Side-chain recognition between a nanobody and a Bacillus SMI1/KNR4 family protein

The target, an SMI1/KNR4 family protein from Bacillus, has the sequence MLVEDMILNYFRKYQDEDSVIYGTLTDEEVSYIERELNVKLPDSYKWYIKQFGTGGILGIWIEGGSPGEIEESTVIETTRTFQEQGLPDGYVVIVNHGPYLMVLDTNQMKDGECPVLNWSPYEDNTIYAKDHFFEYLLCEIIEGIDSFAE

The starting binder, a nanobody of 124 residues, has the sequence EVQLVESGGGLVQPGGSLRLSCAASGRIPRRGLMGWYRQAPGKGRELVAGIITSGDITGYADSVKGRFTISRDNAKNTLYLQMNSLRPEDTAVYYCAFQREVRAVLTAESFDYWGQGTLVTVSS

Structure prediction before any mutation:
Amino acid sequence: MLVEDMILNYFRKYQDEDSVIYGTLTDEEVSYIERELNVKLPDSYKWYIKQFGTGGILGIWIEGGSPGEIEESTVIETTRTFQEQGLPDGYVVIVNHGPYLMVLDTNQMKDGECPVLNWSPYEDNTIYAKDHFFEYLLCEIIEGIDSFAE
Amino acid sequence: EVQLVESGGGLVQPGGSLRLSCAASGRIPRRGLMGWYRQAPGKGRELVAGIITSGDITGYADSVKGRFTISRDNAKNTLYLQMNSLRPEDTAVYYCAFQREVRAVLTAESFDYWGQGTLVTVSS
């Protein structure tokens, strides 16, 4: 709740600076994404994509849903692309950095949340990043703000 | 080592205002979250307002949004909580706290430094 308010206030403050926000998703659109990927998404990530669809601000780009064109959602397209390259079932790609991806490991769901991992199709080494999507997002927000202010 | 000292608590009538201050000795982390917790009698601590020092991004619990404003003064190394339109249910001991490292789960255990508290009583 308070973290959600911080994220909303971050986007309000910086939305005119290097931002692309695609709009809100309905509950039905979120459920479509879960069915297409055959996963249960963490509550924090579902909240995020309901607010912003897919998009980014200050160098943060989160794969998500495409409002009105939900079948072409970036989280679905990207996750399926990397499944063909060995992405384990239950991993959902939320950021594509090129050499590596940030993924939700929905196989480790606890209390409606799951960890964020660093995964690469080129390495045999999956690296833990954060226990919670909001922790990952807050850290990225801080890094984005610090880089922008330079 | 950081030490936090709250001040500004007191007795106020419903609808009134108070401004809490939290003076910090030492260096506040540049990338930490600072916040105000409250603890009402017989209840656990509740985070009511937070600020991320990078960009001064604020957040509020629903119970206080629109009534409370968190801010800070870097020159004075001080965190503030402006409390307006106070209600009897705002009666609590108020604590300032902050993290050395940003944590997504904002439980009391995620905060490394705490003040001793200042009592706010809202009563007619």
């Amino acid at each position: 709740m308070l973290v959600e308010d911080m994220i909303l206030n971050y986007f309000r403050k910086y939305q005119d600076e290097d931002s692309v926000i695609y709009g809100t998703l309905t509950d039905e659109e979120v459920s479509y994404i879960e069915r297409e990927l055959n996963v249960k998404l963490p509550d924090s990530y579902k909240w995020y994509i309901k607010q912003f669809g897919t998009g980014g601000i200050l160098g943060i780009w989160i794969e998500g849903g495409s409002p009105g064109e939900i079948e072409e959602s970036t989280v679905i397209e990207t996750t399926r692309t990397f499944q063909e390259q060995g992405l384990p079932d239950g991993y959902v790609v939320i950021v594509n950095h090129g050499p590596y991806l940030m993924v939700l490991d929905t196989n480790q769901m606890k209390d409606g949340e799951c960890p964020v991992l660093n995964w690469s199709p080129y390495e045999d080494n999956t690296i833990y990043a954060k226990d919670h999507f909001f922790e990952y997002l807050l850290c990225e927000i801080i890094e984005g703000i610090d880089s922008f202010a330079e | 080592e950081v030490q936090l000292v709250e001040s500004g608590g007191g007795l106020v009538q419903p609808g009134g205002s108070l401004r809490l201050s939290c003076a910090a000795s030492g260096r506040i982390p540049r990338r930490g979250l600072m916040g105000w917790y409250r603890q009402a009698p017989g209840k656990g601590r509740e985070l009511v307002a937070g600020i991320i020092t990078s960009g001064d991004i604020t957040g509020y619990a629903d119970s206080v949004k629109g009534r409370f404003t968190i801010s800070r003064d870097n020159a004075k190394n001080t965190l503030y909580l402006q409390m307006n339109s106070l209600r009897p249910e705002d009666t609590a001991v108020y604590y300032c706290a902050f993290q050395r490292e940003v944590r997504a789960v904002l439980t009391a255990e995620s905060f490394d430094y705490w003040g001793q508290g200042t009592l706010v009583t809202v009563s007619s």

The site is largely helical and joins residues from both ends of the target chain. Leu2, Val3, Met6, Tyr10, Leu138, Ile142 and Ile145 offer nonpolar surface, accompanied by the polar Asp5, Asn9, Lys13, Glu135 and Asp146. The nanobody meets it with all three CDR loops and part of its framework. All structures and effects described here are computed, not measured. Numbering is sequential along each chain rather than by an antibody scheme, and each step is compared with the parent sequence, the best design up to that point.

The first step, Gly59Gln in CDR2, gives much weaker predicted binding than the parent sequence. Gly59 lies just within reach of the target's Leu2, Asp5, Met6 and Asn9, and the variant has no reliably modelled complex. A plausible inference is that the helix passes too close to admit a side chain.

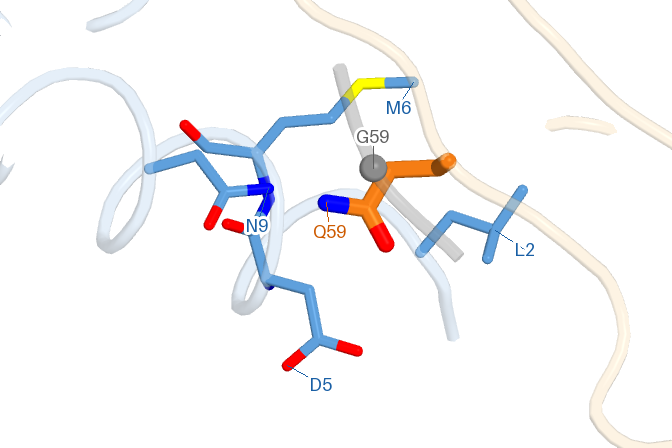
Gly59Gln beside the target's Leu2, Asp5, Met6 and Asn9, with the old side chain gray, the new one orange and target residues blue. The close-ups each come from a single predicted structure, whose polar contacts are dashed; the discussion ignores those that don't recur across predictions.

With Ile57Leu, also in CDR2, the binder is expected to bind about as before. Isoleucine rests against the target's Met6, Asn9, Tyr10, Lys13, Tyr14 and Ile145. Leucine keeps only the first three, while the binder's Arg30 gains a salt bridge to the target's Asp146. Either isomer appears to cover this patch adequately, and the parent sequence is retained.

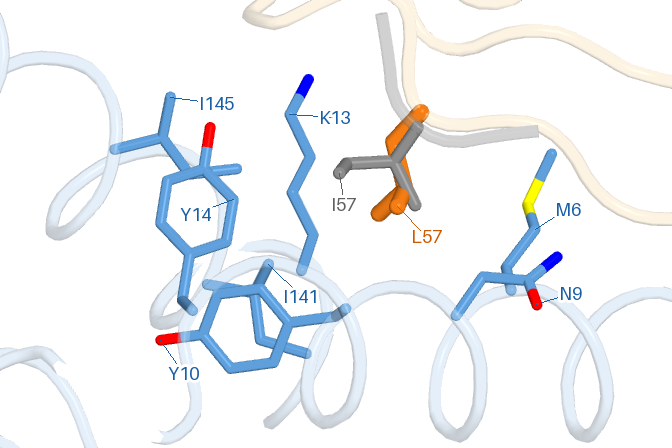
Ile57Leu with the target's Met6, Asn9, Tyr10, Lys13, Tyr14 and Ile145.

The variant carrying Gly59Arg, Arg103Leu and Leu106Ala shows a large predicted loss of affinity. In the parent's CDR3, Arg103 grazes the target's Glu135 and Leu138, and Leu106 lies against its Val3. No dependable binding geometry emerges for the variant. Crowding at position 59 could account for this, but the three effects cannot be separated.

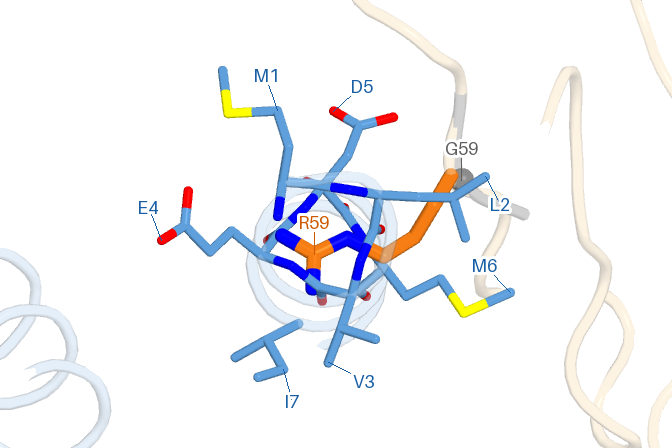
Gly59Arg, laid onto the parent's pose, with target residues Met1 to Ile7.

Introducing Gly50Val, Gly59Trp and Ala104His sharply lowers the predicted affinity. Gly50 in CDR2 only brushes the target's Leu2 and Met6, while Ala104 in CDR3 sits against its Phe134 and Glu135. Again the complex cannot be modelled with confidence. All three mutations add bulk near the target, and any of them may obstruct its approach.

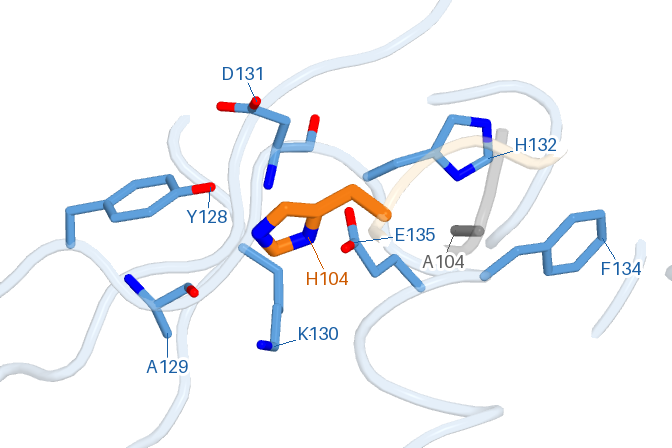
Ala104His, laid onto the parent's pose, with the target's Asp131, His132, Phe134 and Glu135.

Arg31Asn in CDR1 is computed to be roughly equivalent to the parent sequence and is not adopted. Arginine contacts the target's Ile142 and forms salt bridges with Glu143 and Asp146. Asparagine keeps the Ile142 contact and hydrogen-bonds to Asp146. The charge thus seems dispensable, perhaps because exposed ion pairs gain little over solvation by water.

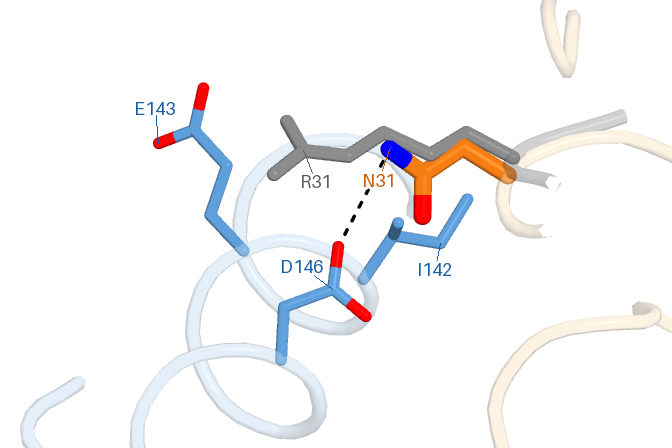
Ser and the like aside, Arg31Asn is shown with the target's Ile142, Glu143 and Asp146.

With Ser54Val in CDR2, the binder is expected to bind more tightly. The serine hydrogen-bonds to the target's Asp146, whereas valine nestles against its Ile142 and Ile145, and Asp146 pairs with the binder's Arg30. Covering two isoleucines with a branched nonpolar group is probably worth more than the lost hydrogen bond, especially as the aspartate finds another partner. This variant becomes the parent sequence.

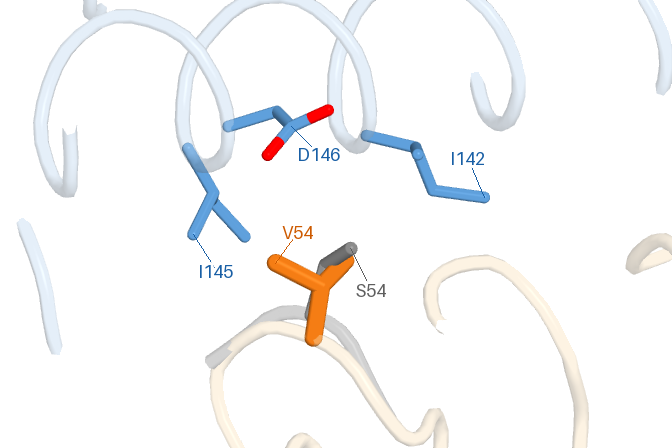
Ser54Val with the target's Ile142, Ile145 and Asp146.

The variant Ala104Arg brings a predicted loss of affinity. Alanine touches the target's Phe134 and Glu135, and its backbone hydrogen-bonds to Glu135. Arginine reaches the target's Asp131 to form a salt bridge and still leans on Glu135, but gives up the Phe134 contact and the hydrogen bond. The long side chain may disturb a close backbone approach that matters more than the ion pair.

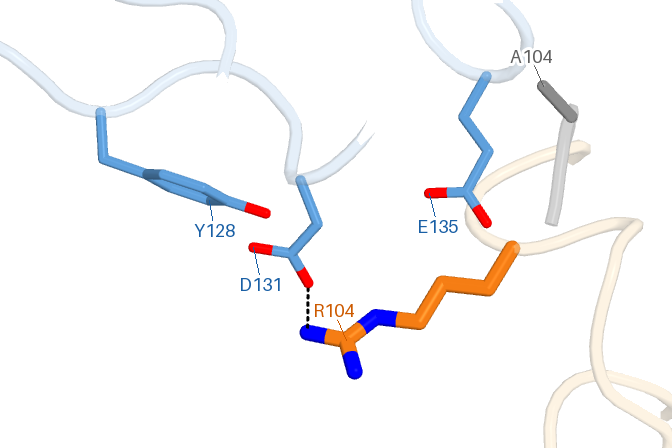
Ala104Arg with the target's Tyr128, Asp131 and Glu135, the parent laid onto the new pose.

Introducing Leu33Tyr into CDR1 lowers the predicted affinity. Both side chains contact the target's Met6, but the neighbouring CDR2 contacts change. The binder's Ile52 and Ile57 lose the target's Ile142 and Ile145, respectively, while Ile52 and Val54 gain contacts with its Tyr10. The ring may displace CDR2 from the isoleucine pair.

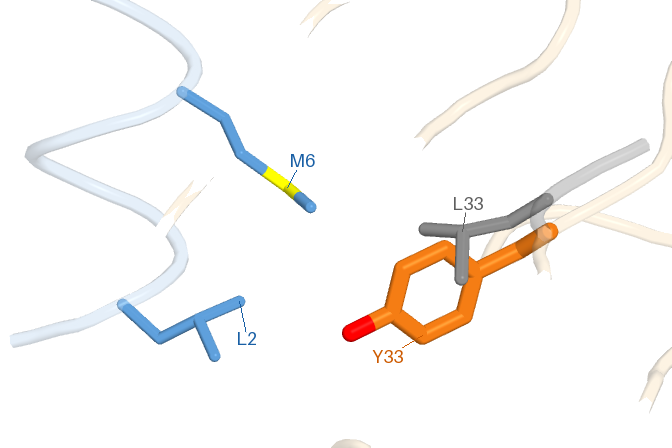
Leu33Tyr with the target's Leu2 and Met6.

Leu33Lys is predicted to bind more weakly than the parent sequence. Lysine also reaches the target's Met6, and CDR2 again trades contacts with Ile142 and Ile145 for contacts with Tyr10. A charge is poorly suited to nonpolar surroundings, but the similar response to tyrosine suggests that the shape of leucine is what both lack.

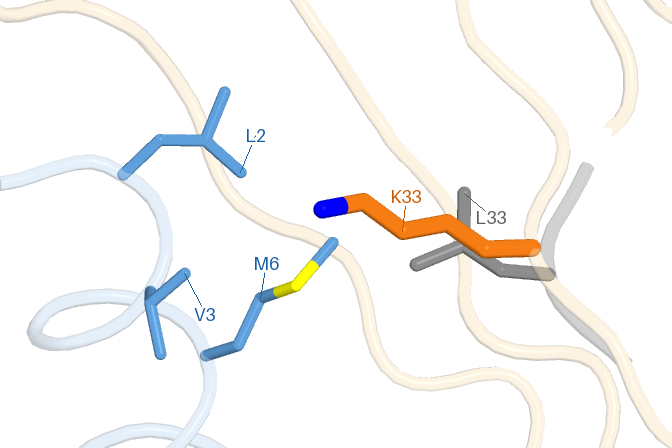
Leu33Lys with the target's Leu2, Val3 and Met6.

With Gly55Met, Ile57Val and Leu106Arg, the binder is expected to bind far less tightly. Met55 keeps the backbone hydrogen bond to the target's Lys13 and adds contacts with Ile141, Ile142 and Ile145. The shorter Val57 gives up the target's Tyr14 and Ile145, and Arg106 leaves its Val3 for His132 and a salt bridge with Glu135. The new contacts evidently do not compensate, although the cost cannot be assigned to one mutation.

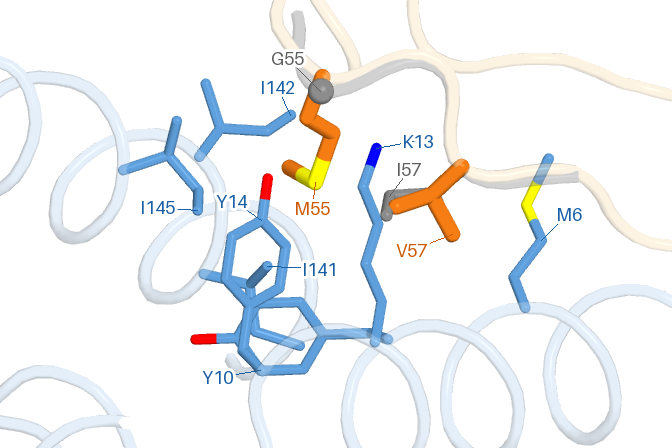
Ile57Val and Gly55Met with the target's Met6, Tyr10, Lys13, Tyr14, Ile141, Ile142 and Ile145.

The variant Ala104Gly shows a predicted gain in affinity. Glycine sheds the packing against the target's Phe134 and Glu135 but preserves the backbone hydrogen bond to Glu135. Elsewhere, the binder's Val54 gains the target's Glu150 and its Val102 loses Ile142. Taken with the arginine result, this suggests that position 104 works through its backbone, which may settle more easily without a side chain. Gly104 joins Val54 in the parent sequence.

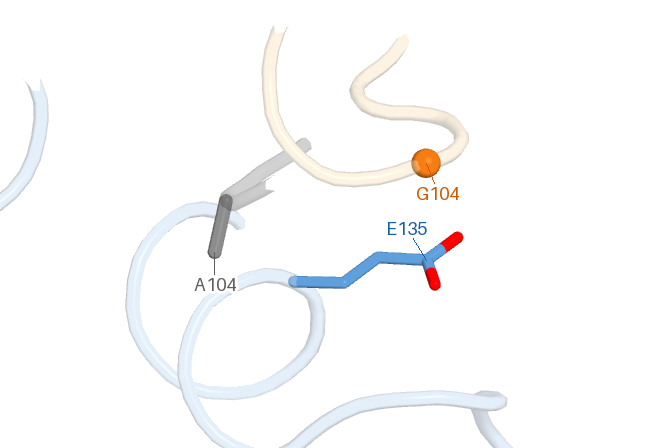
Ala104Gly with the target's Glu135, the parent laid onto the new pose.

Introducing Arg31Ser, Gly32Ser and Ile57Leu reduces the predicted affinity. Ser31 gives up the salt bridges to the target's Glu143 and Asp146, and position 32 has no persistent contact in either form. Leu57 retains only the target's Asn9 and Tyr10, and the binder's Val54 loses Ile142. Thinner nonpolar packing or a change in CDR1 conformation could be responsible.

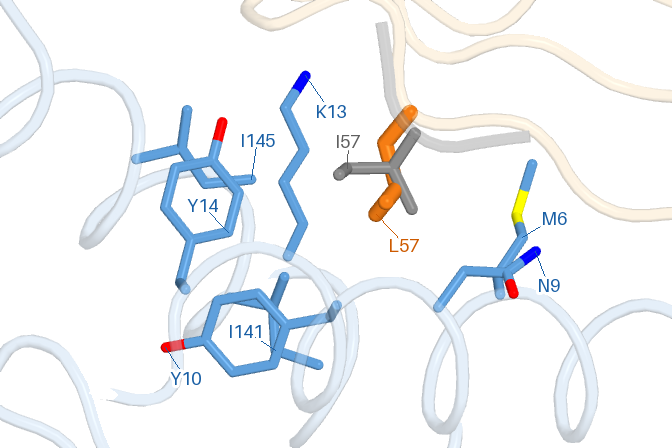
Ile57Leu with the target's Met6, Asn9, Tyr10, Lys13, Tyr14 and Ile145.

Gly59Pro gives much weaker predicted binding than the parent sequence. The glancing contacts of glycine with the target's Leu2, Asp5, Met6 and Asn9 give way to a complex that cannot be placed reliably. Proline both adds bulk and restricts the backbone. Its resemblance in outcome to glutamine supports the inference that this position needs the small size or conformational freedom of glycine.

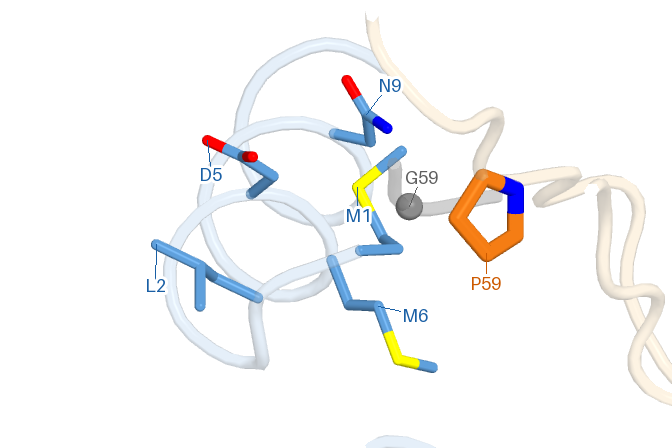
Gly59Pro with the target's Met1, Leu2, Asp5, Met6 and Asn9.

With Ile57Leu, Arg100Tyr and Ser110Glu, the binder is expected to bind much as before, and the parent sequence stands. Leu57 again keeps just the target's Asn9 and Tyr10. Positions 100 and 110 in CDR3 make no lasting contact before or after mutation, which may explain why such different chemistry is tolerated. The reduced reach of Leu57 is therefore not necessarily costly.

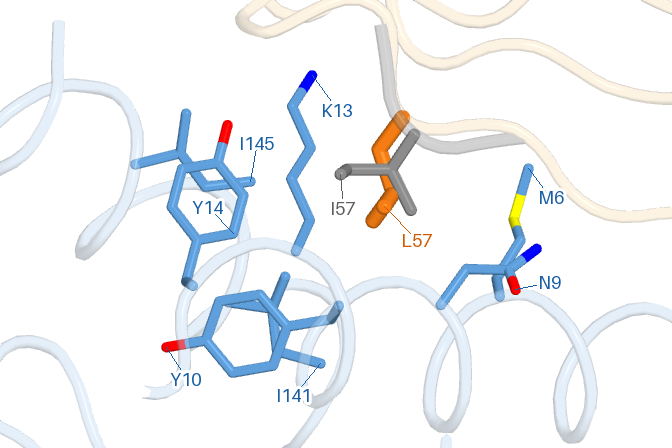
Ile57Leu among the target's Met6, Asn9, Tyr10, Lys13, Tyr14 and Ile145.

The variant combining Leu33Met, Gly55Ala and Thr58Ser loses predicted affinity. Met33 still touches the target's Met6, and Ala55 and Ser58 keep their backbone hydrogen bonds to its Lys13 and Asn9, with Ala55 also reaching Ile145. Although the binder's Ile57 loses the target's Tyr14, these largely conserved contacts offer no clear explanation.

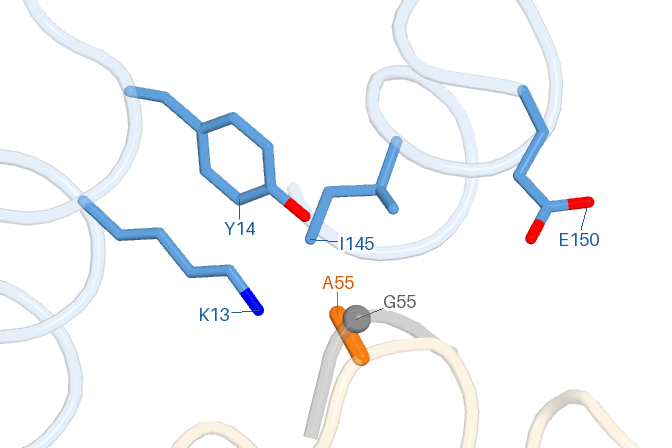
Gly55Ala with the target's Lys13, Tyr14, Ile145 and Glu150.

Introducing Leu33Met alone lowers the predicted affinity, so it could account for the preceding result. The contact with the target's Met6 persists, while the binder's Val54, Ile57 and Val102 lose the target's Glu150, Lys13 and Glu135, respectively, and Val102 regains Ile142. Since methionine is also nonpolar, hydrophobicity appears insufficient. The compact branching of leucine may support the adjacent loops better than any of the three replacements.

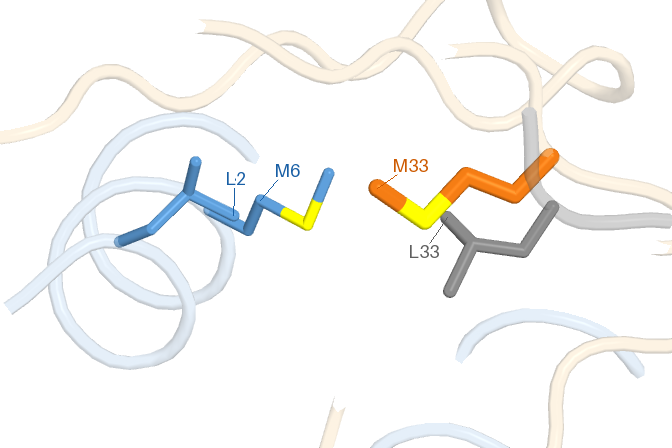
Leu33Met with the target's Leu2 and Met6.

The combination of Arg31Ser, Thr53Ile and Ile57Leu is predicted to bind more strongly than the parent sequence, which it replaces. Ser31 forfeits the salt bridges and only skims the target's Ile142. Leu57 lies on the target's Met6, Asn9 and Tyr10, and the binder's Leu106 picks up Met6 as Leu33 loses it. Position 53 in CDR2 has no stable contact as either residue, so the contacts do not readily explain the gain. The same Ser31 and Leu57 fared worse when accompanied by Gly32Ser instead of Thr53Ile. This hints at an indirect effect on loop shape, but neither position 32 nor 53 is tested alone.

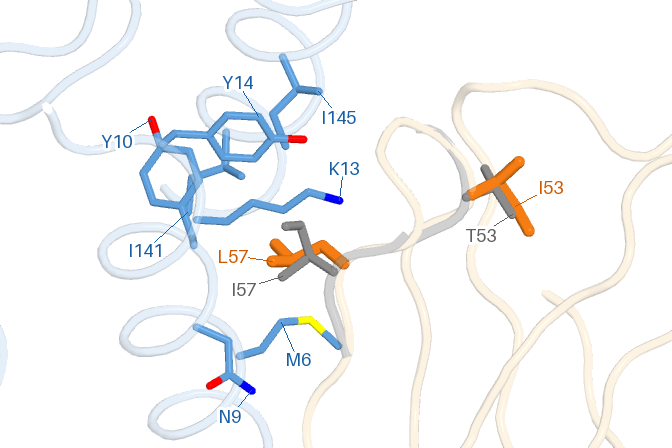
Ile57Leu and Thr53Ile with the target's Met6, Asn9, Tyr10, Lys13, Tyr14 and Ile145.

With Leu33Phe, Arg103Leu and Leu106Gly, the binder is expected to bind less tightly. Phe33 reaches the target's Met6, where Leu33 now only grazes Ile142, and position 103 remains in marginal contact with Glu135. Gly106 abandons the target's Val3 and Met6, and the binder's Val102 loses Glu135 and Cys139. Lost CDR3 packing is a plausible cause, as is the replacement of Leu33.

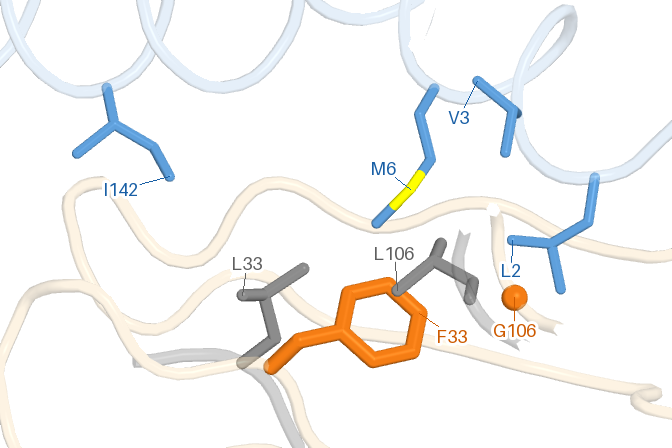
Leu106Gly and Leu33Phe with the target's Leu2, Val3, Met6 and Ile142.

The best design carries Arg31Ser, Thr53Ile, Ser54Val, Ile57Leu and Ala104Gly. It has a confidently modelled interface and is predicted to bind far more strongly than the starting nanobody. Its sequence is EVQLVESGGGLVQPGGSLRLSCAASGRIPRSGLMGWYRQAPGKGRELVAGIIIVGDLTGYADSVKGRFTISRDNAKNTLYLQMNSLRPEDTAVYYCAFQREVRGVLTAESFDYWGQGTLVTVSS

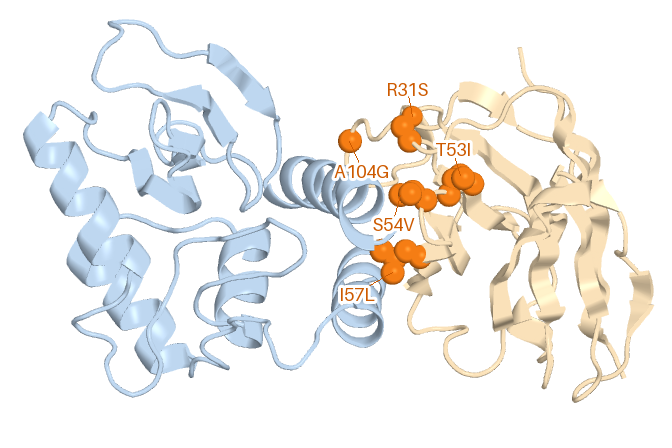
The final complex, with the target pale blue, the binder pale orange and the side chains that differ from the start as orange spheres.

For this target, the predictions favor moderately sized aliphatic side chains over the nonpolar faces of the helices. In CDR2, Val54 covers the target's Ile142 and Ile145, Ile52 spans Met6 and Ile142, and leucine or isoleucine at position 57 lies on Met6, Asn9 and Tyr10. The binder's framework Leu47 meets the target's Leu2. In CDR3, Val102 contacts the target's Glu135, Leu138 and Cys139, Val105 contacts Val3, His132, Phe134 and Glu135, and Leu106 covers Val3 and Met6.

Much of the polar recognition comes from backbone hydrogen bonds, which link the binder's Gly55, Thr58, Tyr60 and Gly104 to the target's Lys13, Asn9, Asp5 and Glu135, respectively. The binder's Arg30 and Lys65 add salt bridges to the target's Asp146 and Asp5, whereas position 31 needs no charge. The predictions favor keeping glycine at positions 59 and 104 and leucine at 33, and probably at 106, although that position changes only in combinations. They argue against adding bulk where the backbone approaches the target, and against trading a close fit for an extra salt bridge.